# Editing a minibinder against a Varroa protein

The target sequence comes from Varroa coiled-coil-helix-coiled-coil-helix domain-containing protein 7: MSKSNMRKDQNENNPCLREQEISLKCLEQNGYDKDKCGLQFLNYKRCKVFWTRVIRDRQSRGISPDLPPIEERARAKEEYLNIFGLH

The starting design is a 66-residue minibinder: NKSKKKKKKLKKKIIKFLQSDKISKSEAKIARKILKLIEAIDDDDDEETLTELARAFRRLVFHYIF

Backbone model:
């Protein structure tokens, strides 16, 4: 059987998994008070917005897959940060 | 037993979520339903079911945030 985390990660492929986990950990540490973890939520939201824009750009160019595979994400991130004028 | 430890950790998280002053009645109802389902997988546990319930709870939490 192939490594299950690579196969399952492709099916549930989440480029913002780390940011999601950081937000959850902050909530757990603060009694699930959403008013106390705003920076972590903002970081996660910004991650989602970035990759949504990447996916939309790749769709518009006819590139498949829409979300870059894991091995291409570091390069794609660097390229799209430059394209979007982010650092 | 890793499965028992995972179940115990998930229950604790849901109980803490239910103690929040900021969740809605409908969010609390869903959280309590998830907790009941977790308690129902008591014996030779179903790791797949526990994973799906953890995923359901994460979806609930992110719905609550946003």
């Amino acid at each position: 059987m192939s490594k299950s985390n690579m196969r399952k990660d492709q099916n549930e492929n989440n480029p913002c998994l780390r940011e999601q986990e950081i937000s959850l950990k902050c909530l757990e540490q603060n009694g699930y008070d959403k008013d106390k973890c705003g920076l972590q939520f903002l970081n996660y939201k910004r991650c989602k917005v970035f990759w949504t824009r990447v996916i939309r750009d790749r769709q518009s160019r006819g590139i498949s897959p829409d979300l870059p595979p894991i091995e291409e994400r570091a390069r794609a991130k660097e390229e799209y940060l430059n394209i979007f004028g982010l650092h | 037993n890793k499965s028992k430890k995972k179940k115990k950790k998930l229950k604790k998280k849901i109980i803490k979520f239910l103690q929040s002053d900021k969740i809605s009645k409908s969010e609390a109802k869903i959280a309590r339903k998830i907790l009941k389902l977790i308690e129902a997988i008591d014996d030779d546990d179903d790791e797949e079911t526990l994973t799906e319930l953890a995923r359901a709870f994460r979806r609930l939490v992110f719905h609550y945030i946003f």

Binder helix 3 and the terminal Phe66 lie against a largely nonpolar helical surface that includes target Leu24, Leu27, Phe41 and Tyr44. Binder helices 1 and 3 gather around target Tyr32, in a loop near the charged Asp33, Lys34 and Asp35.

Every structure and binding outcome here comes from computation, not experiment. Each variant edits the best binder so far, called the template.

## Helix 3 and the helical face

Q: Should phenylalanine 57 to isoleucine with phenylalanine 62 to valine be considered a gain-of-binding variant?

A: No, predicted binding falls sharply. In the template, Phe57 touches target Tyr32, while Phe62 spans target Gln20, Ser23, Leu24 and Tyr44. The variant has no reliable placement; its smaller, beta-branched side chains may suit helix 3 poorly.

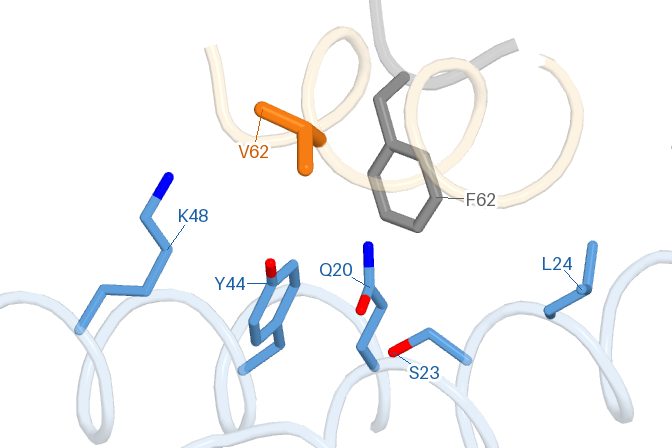
Phenylalanine 62 to valine, old side chain gray and new orange, with target residues including Leu24 and Tyr44 in blue. Here and below, any dashes link polar atoms that lie close in one sampled model; the text counts only contacts that most of the models share.

Q: Do phenylalanine 62 to tyrosine and phenylalanine 66 to methionine reduce affinity?

A: Yes, predicted affinity drops greatly. Template Phe66 rests on target Phe41, Tyr44 and Lys45. Losing that ring or burying a hydroxyl at 62 could be costly, but no dependable pose emerges.

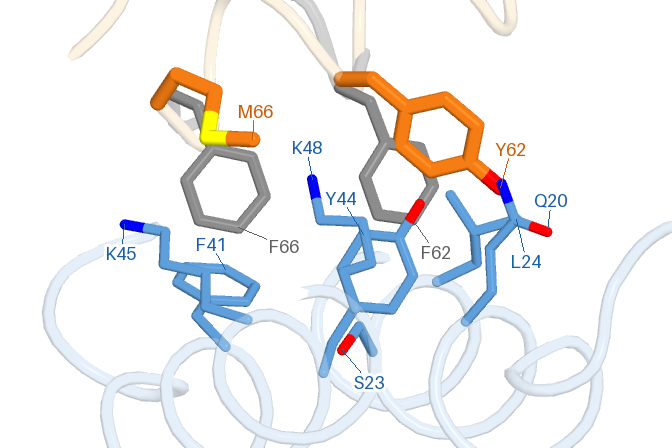
Phenylalanine 62 to tyrosine and phenylalanine 66 to methionine, near target Leu24, Phe41 and Tyr44.

## Around the target loop

Q: Do lysine 16 to valine and tyrosine 64 to tryptophan weaken or strengthen binding?

A: They strengthen predicted binding, and this becomes the template. In helix 1, Val16 keeps target Tyr32 and adds Gly31. In helix 3, Trp64 gives up tyrosine's side-chain hydrogen bonds but keeps its packing and its backbone bond to target Lys34, and also reaches Leu27. Broader nonpolar contact may outweigh the polar links lost here and nearby.

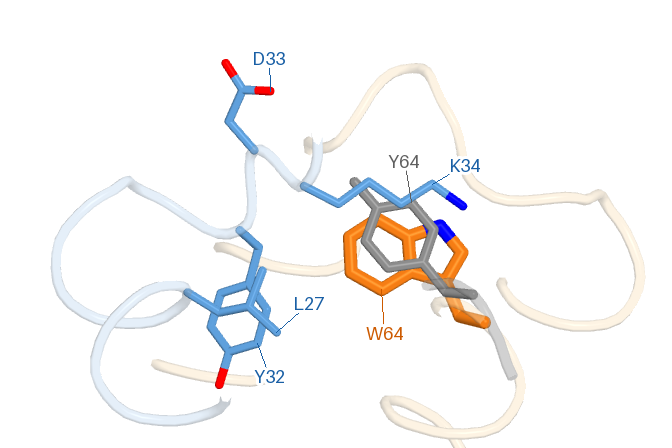
Tyrosine 64 to tryptophan, beside target Leu27, Tyr32 and Lys34.

Q: Do valine 16 to tyrosine and isoleucine 65 to tryptophan leave binding better or worse?

A: Far worse, as modelled. Tyr16 trades target Gly31 for Glu28, and Trp65 adds target Lys34 to isoleucine's contacts with Leu27 and Phe41. The binder shifts, and Trp64 leaves target Leu27 and Tyr32, suggesting crowding.

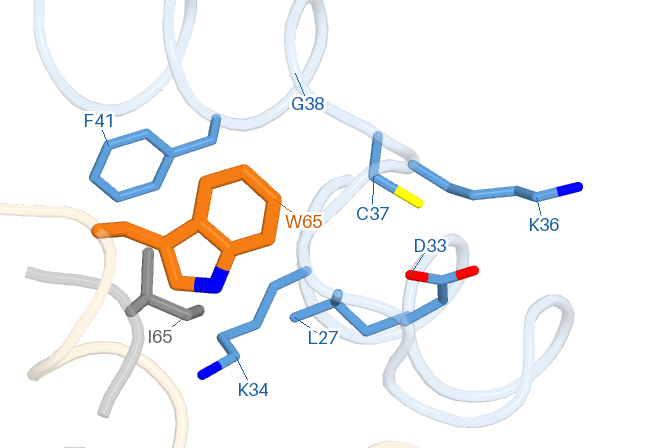
Isoleucine 65 to tryptophan, among target Leu27, Lys34 and Phe41.

Q: Do valine 16 to tyrosine and phenylalanine 66 to isoleucine bring about stronger binding?

A: No, computed binding weakens. Position 16 loses target Gly31, while position 66 keeps target Tyr44 but exchanges Phe41 for Lys45. Either change could loosen the fit.

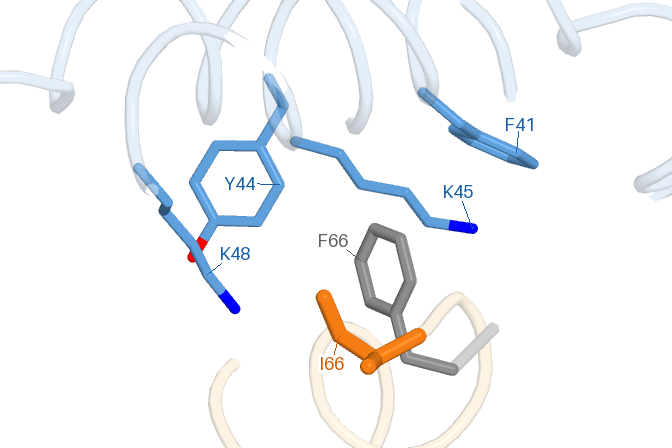
Phenylalanine 66 to isoleucine, near target Phe41, Tyr44 and Lys45.

## The binder's C-terminal region

Q: Is binding diminished by phenylalanine 62 to alanine with phenylalanine 66 to tyrosine?

A: Yes, predicted binding is greatly diminished, with no trustworthy pose. Alanine removes the ring covering target Leu24, and tyrosine adds polarity where Phe66 meets target Phe41 and Tyr44. Their effects cannot be separated.

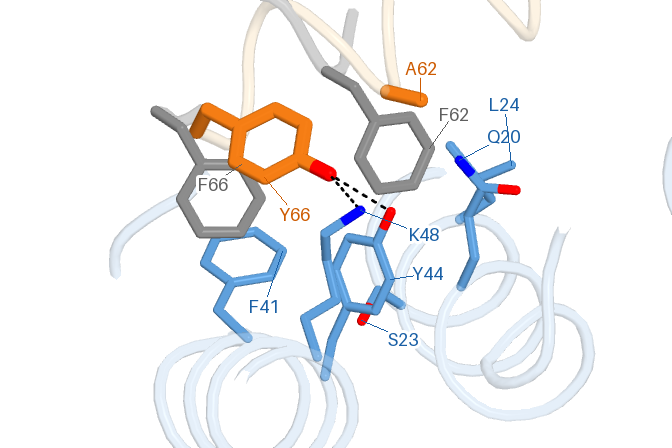
Phenylalanine 62 to alanine and phenylalanine 66 to tyrosine, near target Leu24, Phe41 and Tyr44.

Q: Do valine 61 to threonine, isoleucine 65 to leucine and phenylalanine 66 to leucine make a gain-of-binding variant?

A: No, a large loss is predicted. The variant cannot be placed reliably. Threonine brings a hydroxyl where Val61 meets target Tyr32, and the leucines may fit target Phe41 less well.

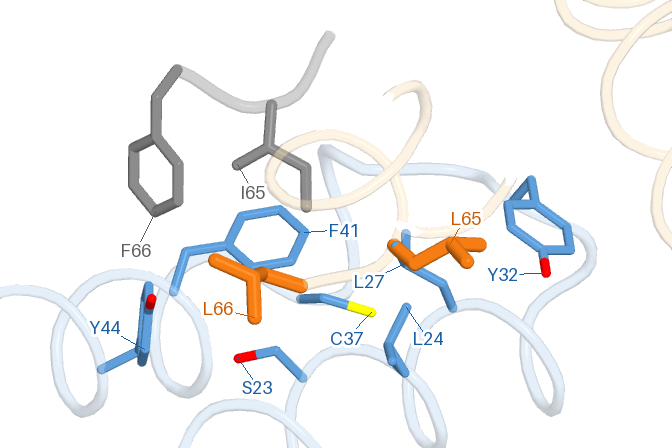
Isoleucine 65 and phenylalanine 66 to leucine, overlaid on the template's pose near target Leu27, Phe41 and Tyr44.

## The charged patch

Q: Do tryptophan 64 to aspartate and isoleucine 65 to tryptophan reduce affinity?

A: Yes, expected affinity decreases steeply. Asp64 forms a salt bridge with target Lys34, but the binder shifts, both positions lose target Leu27, and position 64 also leaves Tyr32. Charge pairing apparently cannot replace that packing.

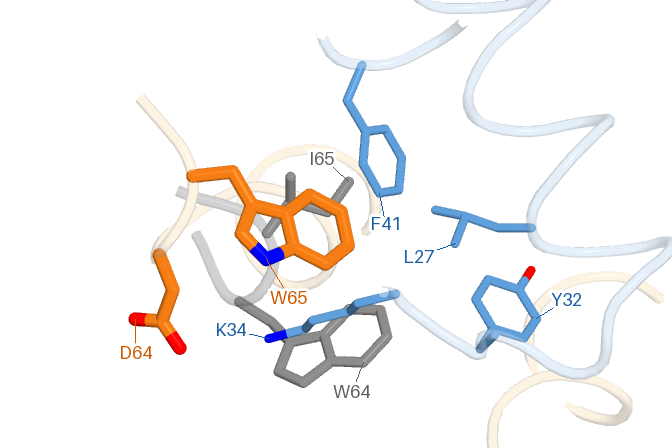
Tryptophan 64 to aspartate and isoleucine 65 to tryptophan, with target Leu27, Tyr32, Lys34 and Phe41.

Q: Do valine 16 to tyrosine and lysine 22 to aspartate weaken or strengthen binding?

A: They greatly weaken modelled binding. Tyr16 loses target Gly31 and only grazes Tyr32. Binder loop position 22 swaps faint contact with target Asp35 for a salt bridge to Lys34, which seemingly does not compensate.

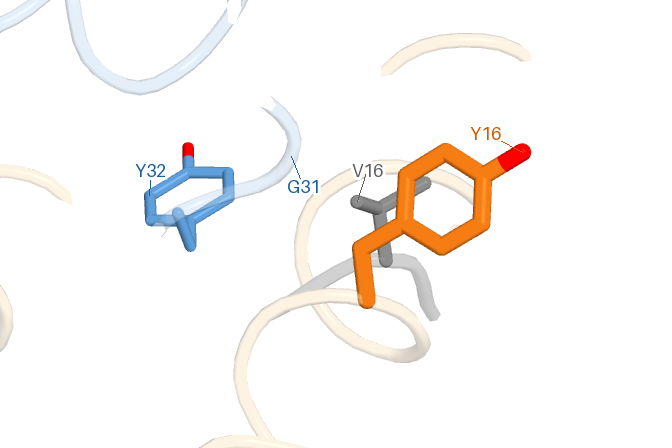
Valine 16 to tyrosine, beside target Gly31 and Tyr32.

## The Leu24 patch and its surroundings

Q: Do arginine 58 to lysine and phenylalanine 62 to leucine leave binding better or worse?

A: Better, by prediction, so both edits enter the template. Lys58 keeps target Leu24 and adds a salt bridge to Glu21. Leu62 holds target Gln20 and Leu24 while releasing Ser23 and Tyr44, suggesting that a smaller, helix-friendly side chain suffices.

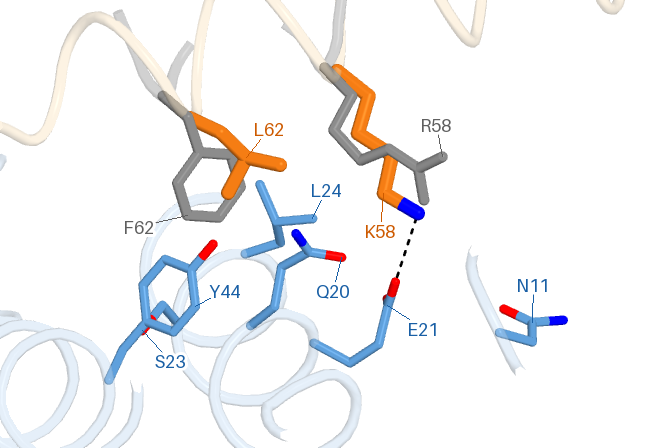
Arginine 58 to lysine and phenylalanine 62 to leucine, near target Gln20, Glu21 and Leu24.

Q: Do serine 3 to valine and threonine 51 to phenylalanine bring about stronger binding?

A: No, computed binding roughly matches the template, which stays. These positions, in helices 1 and 3, make no lasting target contact before or after.

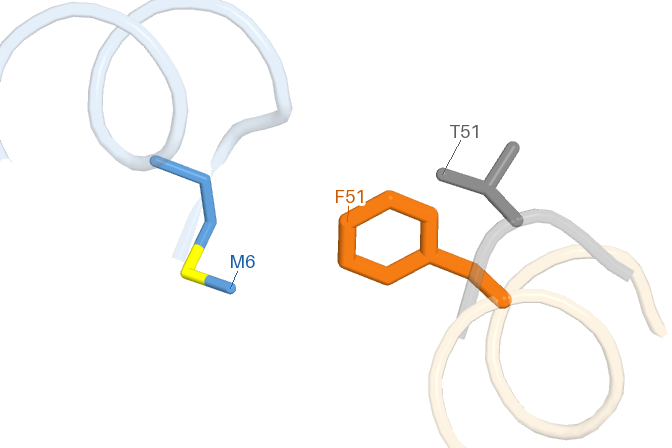
Threonine 51 to phenylalanine, with target Met6.

Q: Is binding diminished by phenylalanine 57 to alanine with lysine 58 to histidine?

A: Yes, severely, in the prediction. Ala57 no longer reaches target Tyr32, and His58 keeps target Leu24 but loses the Glu21 salt bridge. Both losses may contribute.

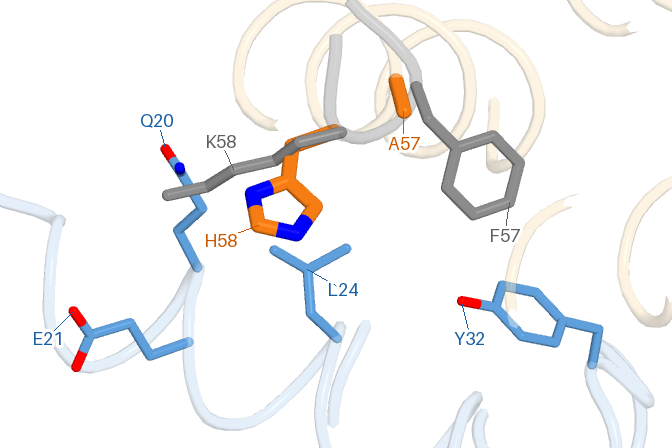
Phenylalanine 57 to alanine and lysine 58 to histidine, near target Glu21, Leu24 and Tyr32.

Q: Should phenylalanine 17 to alanine with leucine 62 to tryptophan count as a gain of binding?

A: No, predicted binding falls heavily. Ala17 in helix 1 still touches target Tyr32, and Trp62 adds target Ser23 and Tyr44, so the contacts do not explain the loss. Removing the Phe17 ring might weaken the binder's own packing.

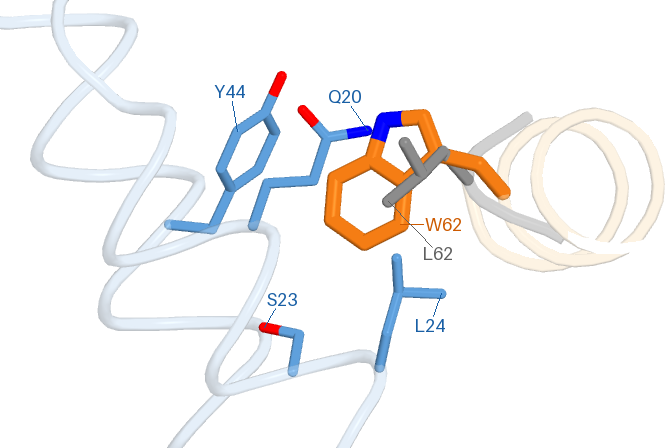
Leucine 62 to tryptophan, against target Gln20, Ser23, Leu24 and Tyr44.

Q: Do lysine 22 to isoleucine and leucine 62 to phenylalanine reduce affinity?

A: Yes, predicted affinity plunges, leaving no credible pose. Template Lys22 forms a salt bridge with target Asp35, which isoleucine cannot make. Earlier templates accommodate Phe62, so suspicion falls on position 22, though that edit is not isolated.

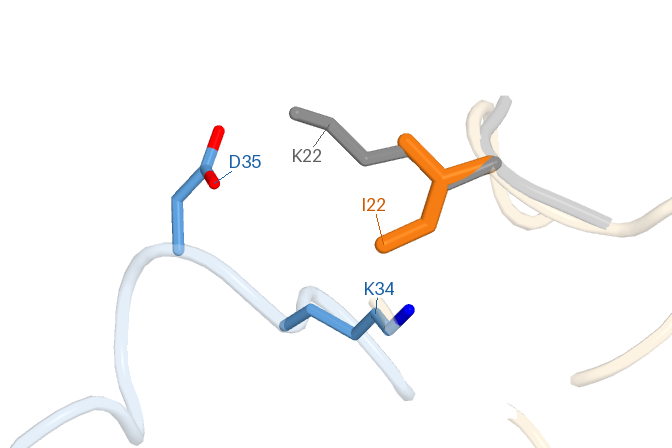
Lysine 22 to isoleucine, overlaid on the template's pose beside target Lys34 and Asp35.

## The rim and the center of the interface

Q: Do lysine 6 to leucine, threonine 51 to phenylalanine and phenylalanine 66 to glutamine weaken or strengthen binding?

A: They strengthen modelled binding, and all three join the template. Positions 6 and 51 make no stable target contact either way, while Gln66 gives up target Tyr44 and Lys45 and merely brushes Lys48. The contacts leave this gain unexplained.

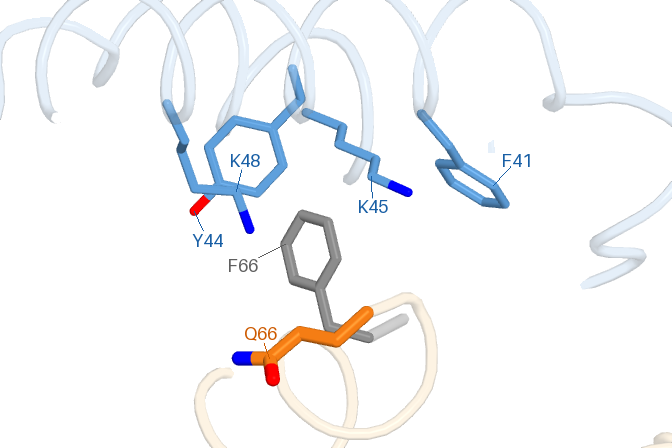
Phenylalanine 66 to glutamine, near target Tyr44, Lys45 and Lys48.

Q: Do serine 20 to alanine and glutamate 39 to lysine leave binding better or worse?

A: Neither; predicted binding is about equal, and the template stays. Loop residue Ala20 sits more fully against target Tyr32 than serine does, but binder Lys13 loses that contact. Position 39, in helix 2, remains outside the interface.

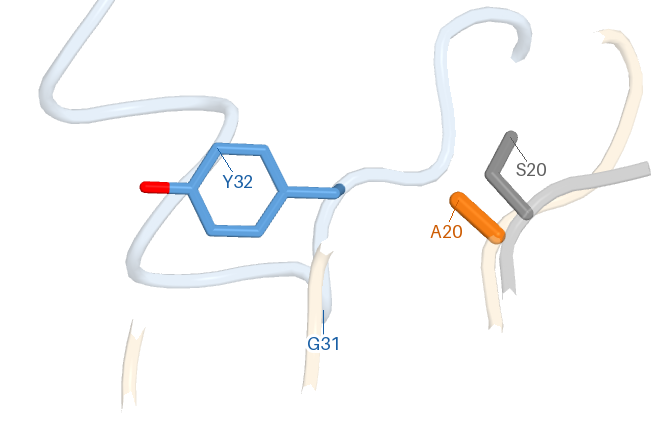
Serine 20 to alanine, beside target Gly31 and Tyr32.

Q: Do serine 24 to glutamate, alanine 28 to valine and threonine 49 to lysine bring about stronger binding?

A: No, expected binding is about the same, so none is kept. None of these positions engages the target consistently. Binder Ser20 gains a hydrogen bond to the backbone of target Tyr32, without evident benefit.

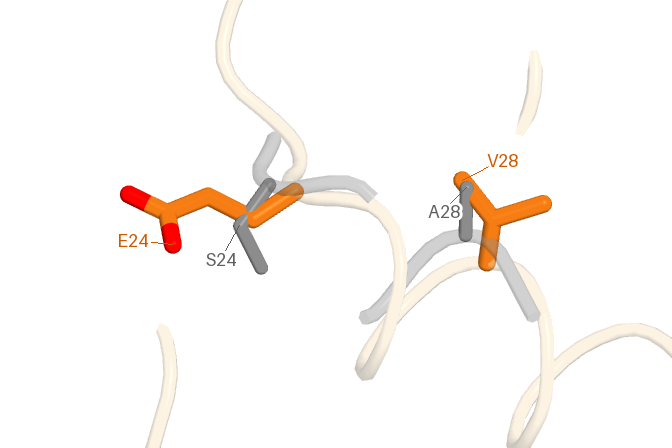
Serine 24 to glutamate and alanine 28 to valine, with no target residue close enough to draw.

Q: Is binding diminished by leucine 62 to serine with tryptophan 64 to phenylalanine?

A: Yes, computed binding is much diminished, and the pose is uncertain. Small, polar serine probably covers target Leu24 poorly, and phenylalanine may not span target Leu27, Tyr32 and Lys34 as tryptophan does.

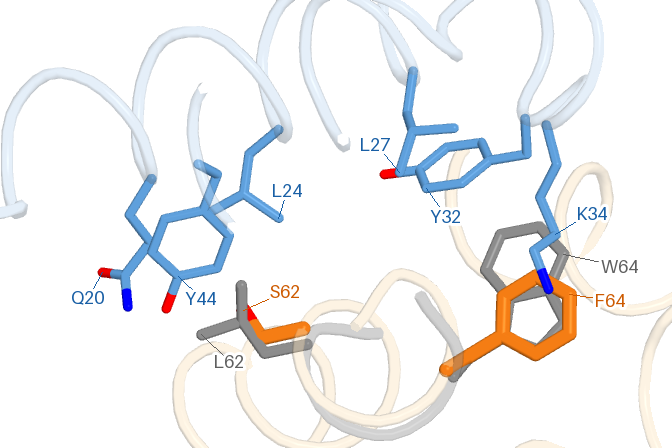
Leucine 62 to serine and tryptophan 64 to phenylalanine, overlaid on the template's pose near target Leu24, Leu27 and Tyr32.

## The whole interface

The best design carries Leu6, Val16, Phe51, Lys58, Leu62, Trp64 and Gln66: NKSKKLKKKLKKKIIVFLQSDKISKSEAKIARKILKLIEAIDDDDDEETLFELARAFKRLVLHWIQ

Its predicted binding is far better than the starting design's, and its interface is modelled with confidence.

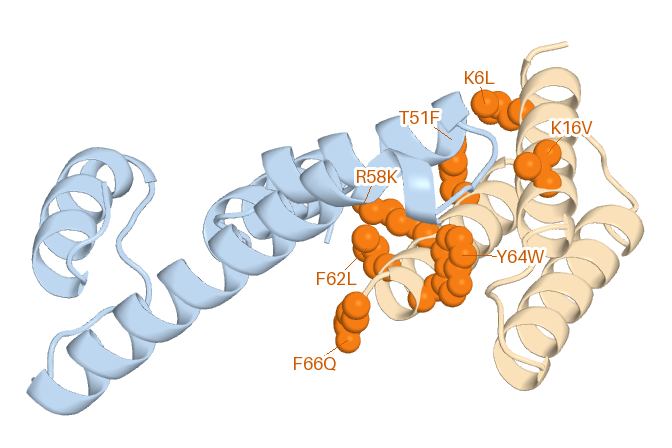
The final complex, target pale blue and binder pale orange, with side chains changed from the start as orange spheres.

The predictions favor a nonpolar enclosure for target Tyr32, built from compact Val16 and Val61 and aromatic Phe17, Phe57 and Trp64. Trp64 also reaches target Leu27 and Lys34. On the helical face, they favor medium aliphatic side chains: Leu62 against target Gln20 and Leu24, and Ile65 against target Phe41. Lys58 also lies on target Leu24, although its salt bridge is absent from the final model. At the edges, binder Lys13 and Lys22 supply positive charge for target Glu28 and Asp35, and position 66 need not be aromatic.

The predictions disfavor variants with tyrosine at 16, tryptophan at 65, very small residues or tryptophan at 62, no ring at 17, 57 or 64, or no lysine at 22. Because every variant combines edits, these preferences for individual positions remain inferences.